User: The target is a response regulator receiver domain-containing protein from Desulfuromonas thiophila.

Target sequence: MNSTLDVLITRAENRTATQEEQLHQLARQTGGRPLSVANLAEAVSALRNCDQPIVLLSERFDRSSALEMIRLLRQCNRRVRIILLADTDNVSFLRQARSAGIFYHALEPRSEEDLAELKLALHSAVEQCHEQQQAEQREHRLWRHLATALG

Starting minibinder: MSEIKRVVFQFEVRNEDGEVVDYEEEEREVPEEEIPFAYQTIERDGKTYRVMGVQNNGESFKVRARP

Predicted structure:
Amino acid sequence: MNSTLDVLITRAENRTATQEEQLHQLARQTGGRPLSVANLAEAVSALRNCDQPIVLLSERFDRSSALEMIRLLRQCNRRVRIILLADTDNVSFLRQARSAGIFYHALEPRSEEDLAELKLALHSAVEQCHEQQQAEQREHRLWRHLATALG
Amino acid sequence: MSEIKRVVFQFEVRNEDGEVVDYEEEEREVPEEEIPFAYQTIERDGKTYRVMGVQNNGESFKVRARP
Repeated sequence: MNSTLDVLITRAENRTATQEEQLHQLARQTGGRPLSVANLAEAVSALRNCDQPIVLLSERFDRSSALEMIRLLRQCNRRVRIILLADTDNVSFLRQARSAGIFYHALEPRSEEDLAELKLALHSAVEQCHEQQQAEQREHRLWRHLATALG
Repeated sequence: MSEIKRVVFQFEVRNEDGEVVDYEEEEREVPEEEIPFAYQTIERDGKTYRVMGVQNNGESFKVRARP
């Protein structure tokens, strides 16, 4: 594969520099290119230039409602996969996030074992992006053959 | 509202050192509203597990749980 997938890492006020670097390394380990975004405007700009972005969305990103953020990001790029890193186990919030169409949810990682769980989620998202790319390549090849036959 | 979803539950099996040595999977069809969320507790055959994460694959879900 000649290209990497963008993994947008949203800032969180309660995350240390070490924790931020751990997330960047995790994205690289799964075959993604980490891109830090500090606010909503940066996130939107980055999404408009990505094919199948993956977003690690902190509940505390940009102080805006996380639900409104999820909806906006999906509108900006319908191929986005959002991994929600929640601060709480609030079921009402998580149910609404699920209905808004997040790909995965877990709590903000605090340990190596938590990071291992997140790595599995990232790996699954990357695999889905690759599978979709392969399916699209097969579909394009079919259409080329059909066009040649009709020509 | 109560759409039935296919859910694959993946239960970790750990040794005495705390390392994962196996996974036991169960597939169930459950109403979407009954699919658990991260950090909730679920029971299986009298044994308690904590949900570590939930993945939405569109037509199905995957729930990973730790004893």

Advisor: All structures and binding outcomes here come from computational prediction, not from experiment.

User: What does p.Gly53Tyr do to the binder?

Advisor: Gly53, in the binder's fourth strand, only grazes target Tyr104 and His105. The mutation is predicted to impair binding severely, so the starting design remains the reference. No reliable bound arrangement emerges, perhaps because a ring cannot fit where the strand runs so close to the target.

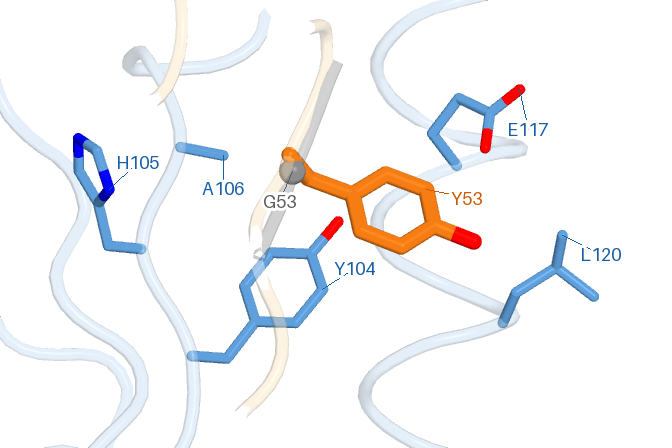
Binder p.Gly53Tyr near target Tyr104, His105 and Glu117, with the old residue gray, the new one orange and target residues blue. In every panel, a dashed line is a polar contact in that particular model; only those that persist from model to model count as bonds in the text.

User: What about p.Gln55Asp with p.Phe61Leu?

Advisor: Binder Gln55 rests against target Phe103 and Tyr104 and hydrogen-bonds to Ser124, while binder Phe61 lies against target Arg98. The pair scores far below the reference and is dropped. The binder's placement becomes uncertain. A short, charged aspartate may suit the aromatic patch poorly, but either mutation could be responsible.

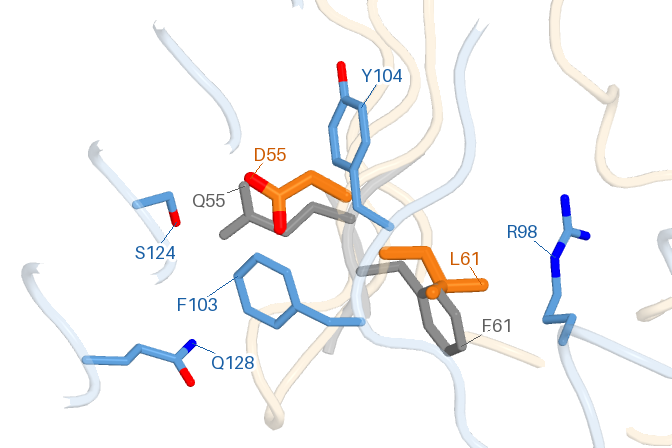
Binder p.Gln55Asp and p.Phe61Leu with target Arg98, Phe103, Tyr104 and Ser124.

User: And p.Gln55Met alone?

Advisor: This replaces the same glutamine, beside the target's rings and Ser124. Predicted affinity hardly moves, and the reference stands. Methionine touches target Phe103, Tyr104, Ala121 and Ser124 without the hydrogen bond. Elsewhere, binder Arg14 loses its salt bridge and Val54 its backbone bond. Added nonpolar contact may offset these losses.

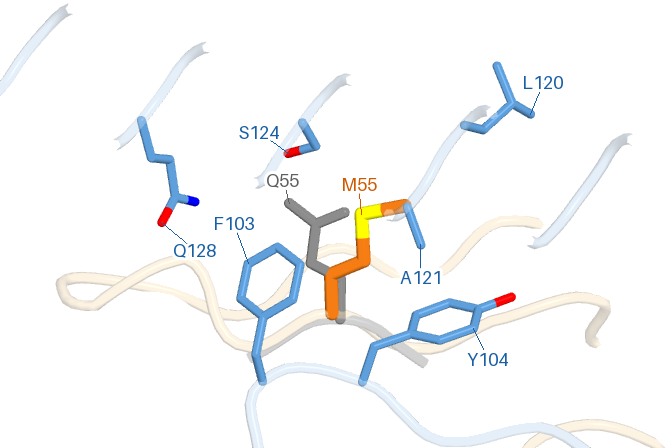
Binder p.Gln55Met among target Phe103, Tyr104, Ala121 and Ser124.

User: How does p.Val54Thr fare?

Advisor: Binder Val54 touches target His105 and pairs with it backbone to backbone. The design scores level with the reference and is not kept. Threonine loses the packing but preserves the backbone hydrogen bond, which may be the more important interaction.

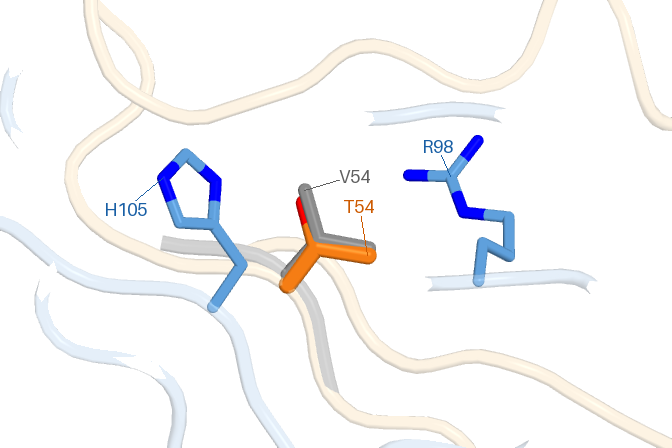
Binder p.Val54Thr beside target Arg98 and His105.

User: What happens with p.Glu33Asp and p.Tyr39Gly?

Advisor: Binder Glu33, in a loop, makes a backbone hydrogen bond to target Arg95, and Tyr39, in the third strand, leans on target Leu107. Predicted affinity rises sharply, and this becomes the reference. Asp33 keeps the bond, while Gly39 scarcely reaches Leu107. Binder Ala38 now nestles against target Ala106 and Leu107, the Gly53 backbone bonds to target Glu117, and binder Glu12 no longer sits near that like charge. Removing the ring may let the binder settle closer, though neither mutation is tested alone.

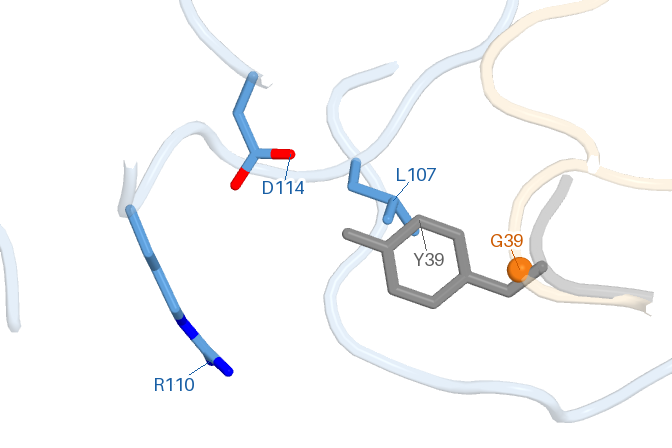
Binder p.Tyr39Gly with target Leu107, Arg110 and Asp114.

User: Building on that, what does p.Arg14Tyr do?

Advisor: Binder Arg14, in the first strand, forms a salt bridge with target Glu113. Predicted binding is essentially unchanged, so arginine stays. Tyrosine finds no lasting partner, while binder Met52 gains contact with Glu113. The bridge seems dispensable.

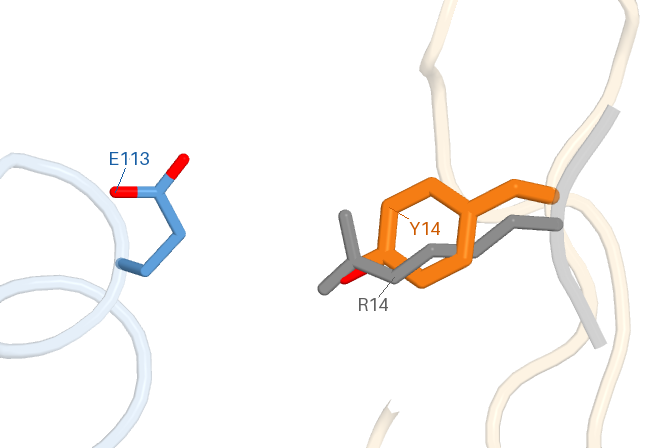
Binder p.Arg14Tyr near target Glu113.

User: And p.Pro36Phe?

Advisor: The backbone of binder Pro36 hydrogen-bonds to target Arg98. This mutation is predicted to weaken binding and is discarded. Phenylalanine makes no persistent contact, and the loop's interactions shift: Arg98 bonds to the backbone of binder Glu32 and Glu34 instead of 35 and 36, and binder Phe37 loses its packing against target Arg95 and Arg98. That disturbance of Phe37 may explain the cost.

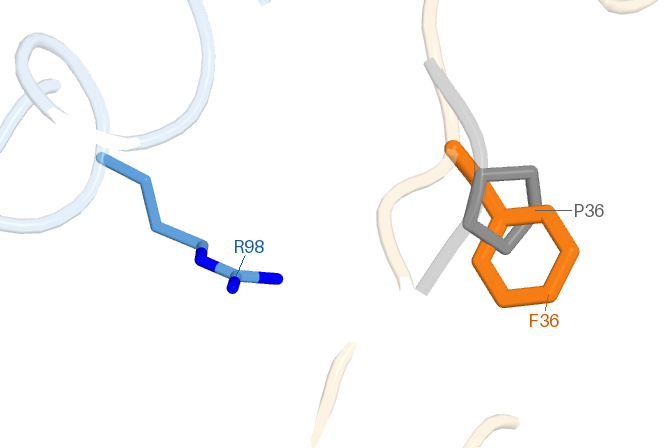
Binder p.Pro36Phe near target Arg98.

User: What about its neighbor, with p.Phe37Leu?

Advisor: Binder Phe37 sits among target Val91, Leu94, Arg95, Arg98 and His105. Predicted affinity falls steeply, so phenylalanine stays. Leucine reaches the first three but misses Arg98 and His105, and binder Ala38 slips off target Leu107. A broad, flat ring probably spans this pocket better.

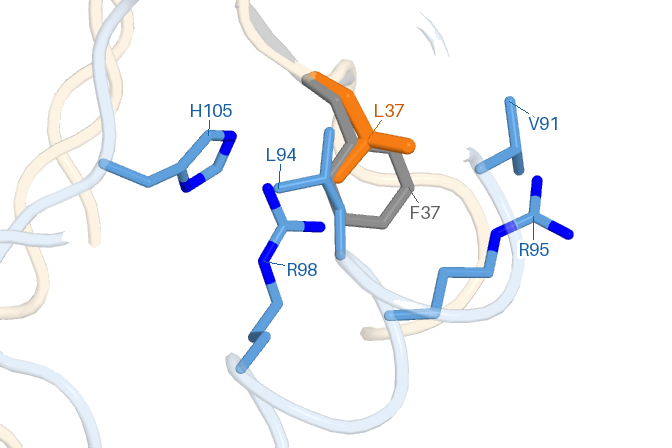
Binder p.Phe37Leu among target Val91, Leu94, Arg95, Arg98 and His105.

User: How do p.Pro36Asn and p.Asn56Tyr do together?

Advisor: Binder Pro36 bonds to target Arg98, and binder Asn56 pairs its backbone with target Phe103. The design scores about the same as the reference, which stays. Asn36 has no stable contact, while Tyr56 keeps the pairing and lies against target Arg98, Ile102, Phe103 and Tyr104. A gain may cancel a loss, or both mutations may be neutral.

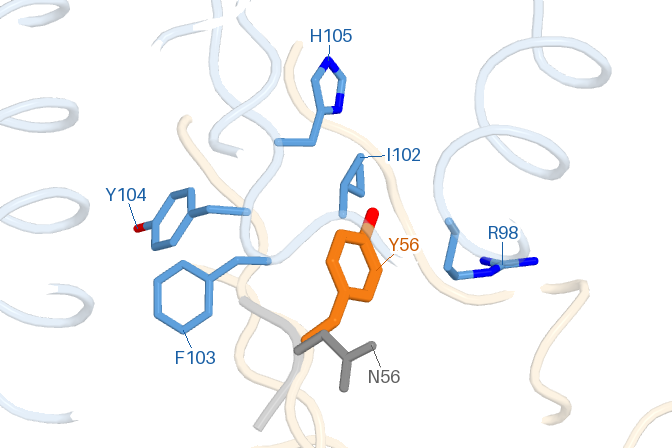
Binder p.Asn56Tyr with target Arg98, Ile102, Phe103 and Tyr104.

User: And p.Gln55Asp with p.Asn57Val?

Advisor: Binder Gln55 contacts target Phe103, Tyr104 and Ser124, and binder Asn57 hydrogen-bonds to target Gln128. The pair is predicted to weaken binding greatly and is dropped. Again the complex cannot be modelled with confidence. Asp55 is the common suspect, although valine's side chain also cannot hydrogen-bond as asparagine's does.

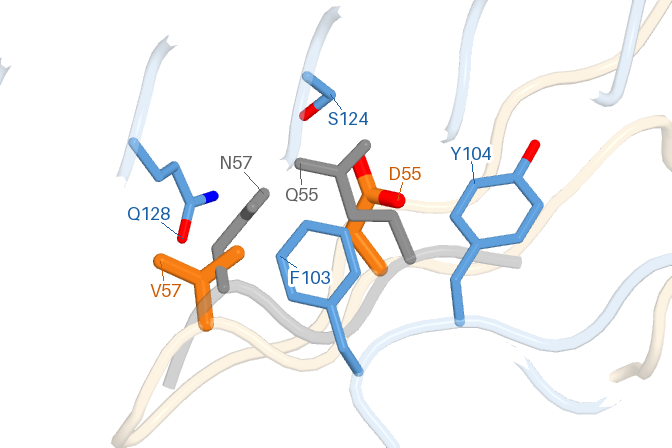
Binder p.Gln55Asp and p.Asn57Val with target Phe103, Tyr104, Ser124 and Gln128.

User: What of p.Arg14Lys with p.Gln55Leu?

Advisor: Binder Arg14 bridges to target Glu113, and Gln55 meets the same rings and Ser124. Predicted affinity holds steady, and neither is adopted. Lysine preserves the bridge. Leucine keeps the contact with target Phe103 and Tyr104 without bonding to Ser124. As with methionine, an uncharged side chain covering the rings seems sufficient.

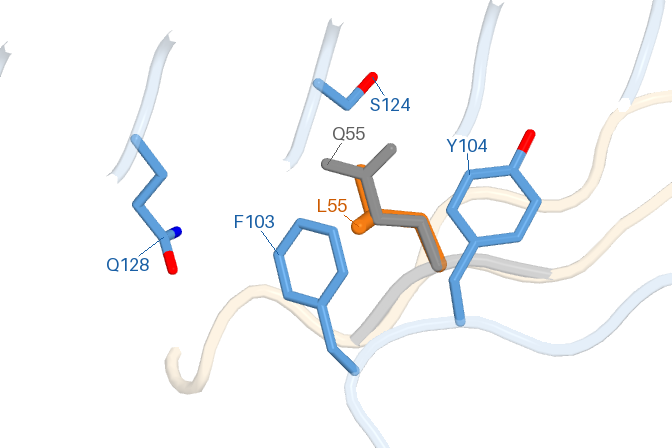
Binder p.Gln55Leu with target Phe103, Tyr104 and Ser124.

User: What do p.Ile35Val and p.Phe37Ile do?

Advisor: Binder Ile35 lies against target Arg98 and bonds to it through the backbone, while Phe37 fills the adjoining pocket. The design lands far below the reference in predicted binding and is set aside. Val35 keeps both interactions and adds a backbone bond to target Arg95. Ile37, like leucine, misses Arg98, making the lost ring the likelier cause, though this is not isolated.

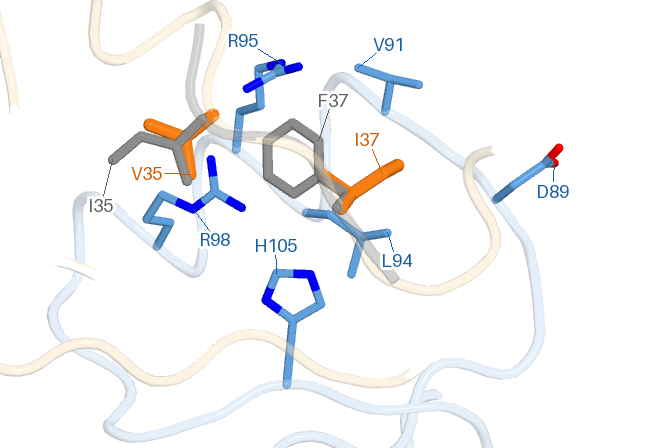
Binder p.Ile35Val and p.Phe37Ile with target Val91, Leu94, Arg95, Arg98 and His105.

User: And p.Gly53Phe with p.Asn56Asp?

Advisor: The backbone of binder Gly53 bonds to target Glu117, and that of Asn56 to target Phe103. Together the mutations are predicted to impair binding heavily, leaving the reference in place. No dependable complex emerges. A ring at 53 may crowd the interface, but the new charge at 56 could contribute.

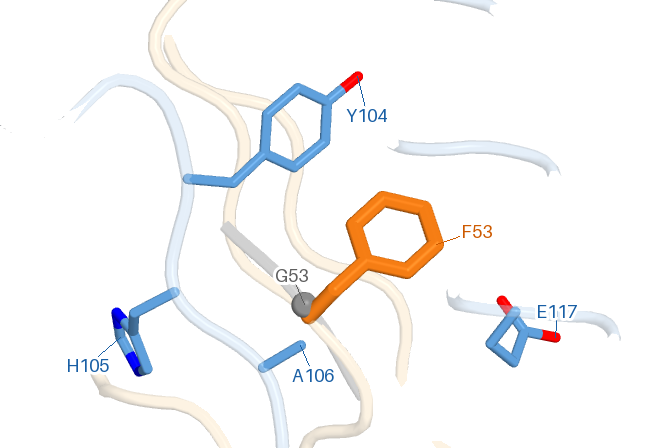
Binder p.Gly53Phe near target Tyr104, His105, Ala106 and Glu117.

User: What if p.Gly53Phe comes with p.Asp33Glu instead?

Advisor: Binder Asp33 and Gly53 make backbone bonds to target Arg95 and Glu117, respectively. This also scores far below the reference and is discarded. The binding geometry is again unresolved. Since the starting design docks with Glu33, suspicion falls mainly on Phe53.

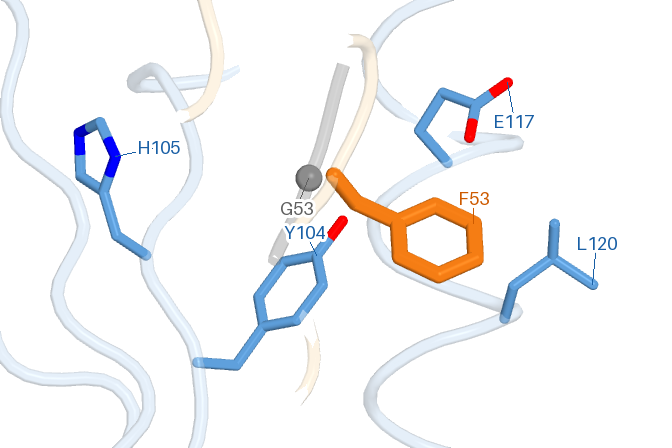
Binder p.Gly53Phe near target Tyr104, His105, Glu117 and Leu120.

User: How about p.Gly53Arg?

Advisor: Binder Gly53 offers only its backbone to the acidic target Glu117. With arginine, predicted affinity falls drastically, so glycine stays. There is no trustworthy placement, despite the complementary charge. Tyrosine, phenylalanine and arginine are all bulky, which suggests a lack of room.

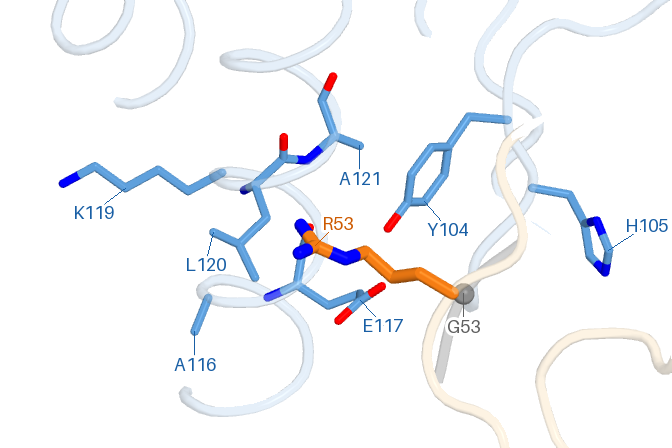
Binder p.Gly53Arg, overlaid on the reference's pose, with target Tyr104, His105, Glu117 and Leu120.

User: And p.Phe37Leu with p.Phe61Tyr?

Advisor: Both binder phenylalanines touch target Arg98, with Phe37 also filling its pocket. The pair is predicted to weaken binding substantially and is not kept. Tyr61 maintains its contact, but Leu37 again misses target Arg98 and His105. Leucine alone is already costly, so this says little about tyrosine.

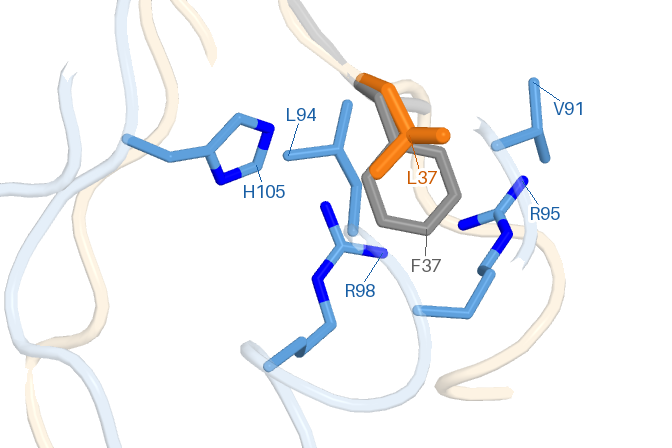
Binder p.Phe37Leu among target Val91, Leu94, Arg95, Arg98 and His105.

User: What does p.Ile35Gln do?

Advisor: Binder Ile35 gives target Arg98 both a backbone bond and side-chain packing. The design scores well below the reference, a large loss, and isoleucine stays. Glutamine hydrogen-bonds to Arg98 but no longer lies against it. Nonpolar contact along the arginine probably matters here.

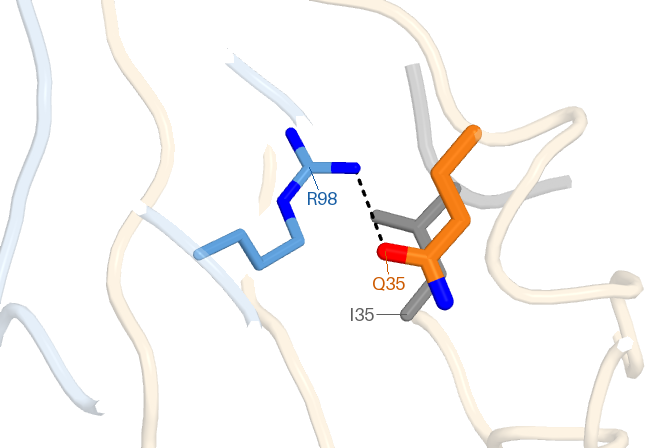
Binder p.Ile35Gln beside target Arg98.

User: What about p.Val54Glu with p.Phe61Gln?

Advisor: Binder Val54 pairs with target His105, and Phe61 rests on target Arg98. Predicted affinity falls, so the reference is unchanged. Glu54 keeps the pairing and forms a salt bridge with Arg98, while Gln61 only brushes that arginine. Binder Arg64 also loses its packing against target Glu117. The bridge may not repay the lost nonpolar contact, though the mutations' effects cannot be separated.

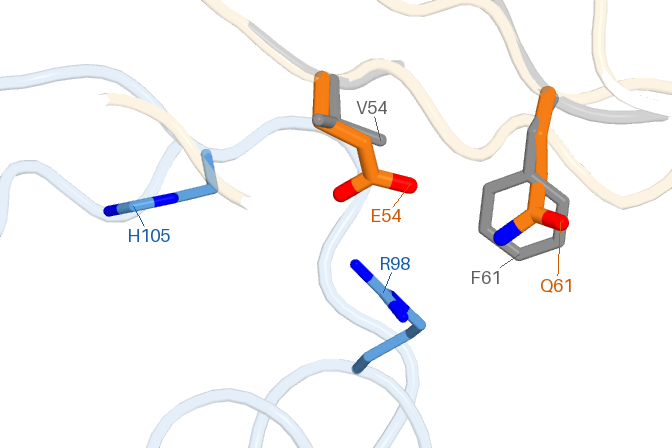
Binder p.Val54Glu and p.Phe61Gln with target Arg98 and His105.

User: And p.Met52Leu?

Advisor: Binder Met52, in the fourth strand, lies against target Glu117. The mutation is predicted to improve binding and becomes the reference. Leucine touches both target Glu113 and Glu117, although the backbone bond from binder Gly53 disappears. Its branched, less flexible side chain may fit the glutamates' carbon stems better. Contact with Glu113 is not the whole explanation, since Met52 gains it in some designs without benefit.

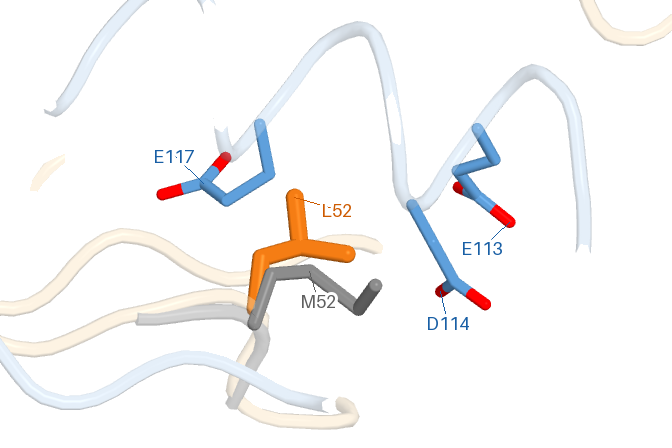
Binder p.Met52Leu with target Glu113, Asp114 and Glu117.

User: Which design is best overall?

Advisor: The one carrying p.Glu33Asp, p.Tyr39Gly and p.Met52Leu. It scores far above the starting design, with a confidently predicted interface.

Final sequence: MSEIKRVVFQFEVRNEDGEVVDYEEEEREVPEDEIPFAGQTIERDGKTYRVLGVQNNGESFKVRARP

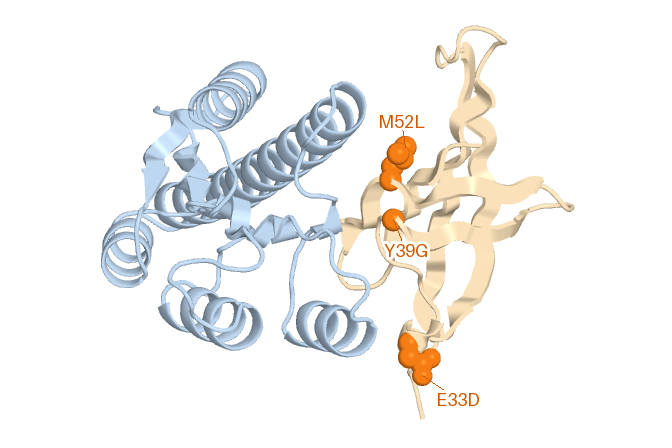
The final complex, with the target pale blue, the binder pale orange and the side chains that differ from the start as orange spheres.

User: What does this target want from a binder?

Advisor: The predictions favor nonpolar and aromatic contact around target Arg98: binder Phe37 in the pocket it forms with Leu94, Arg95 and His105, and Ile35 alongside. Phe61 joins them, though its contribution is never isolated. Pro36 is the safer choice in that loop.

Binder positions 54 and 56 pair their backbones with target His105 and Phe103. Position 55 suits an uncharged side chain, such as glutamine, methionine or leucine, against target Phe103 and Tyr104. Asp33 with Gly39 is favored, with binder Ala38 close to target Leu107. Facing the target's acidic Glu113 and Glu117, leucine is preferred at 52, and binder Arg64 and Arg66 supply untested salt bridges, while Arg14 is replaceable.

The predictions argue against bulk at 53, leucine or probably isoleucine at 37, glutamine at 35, phenylalanine at 36 and, less certainly, aspartate at 55.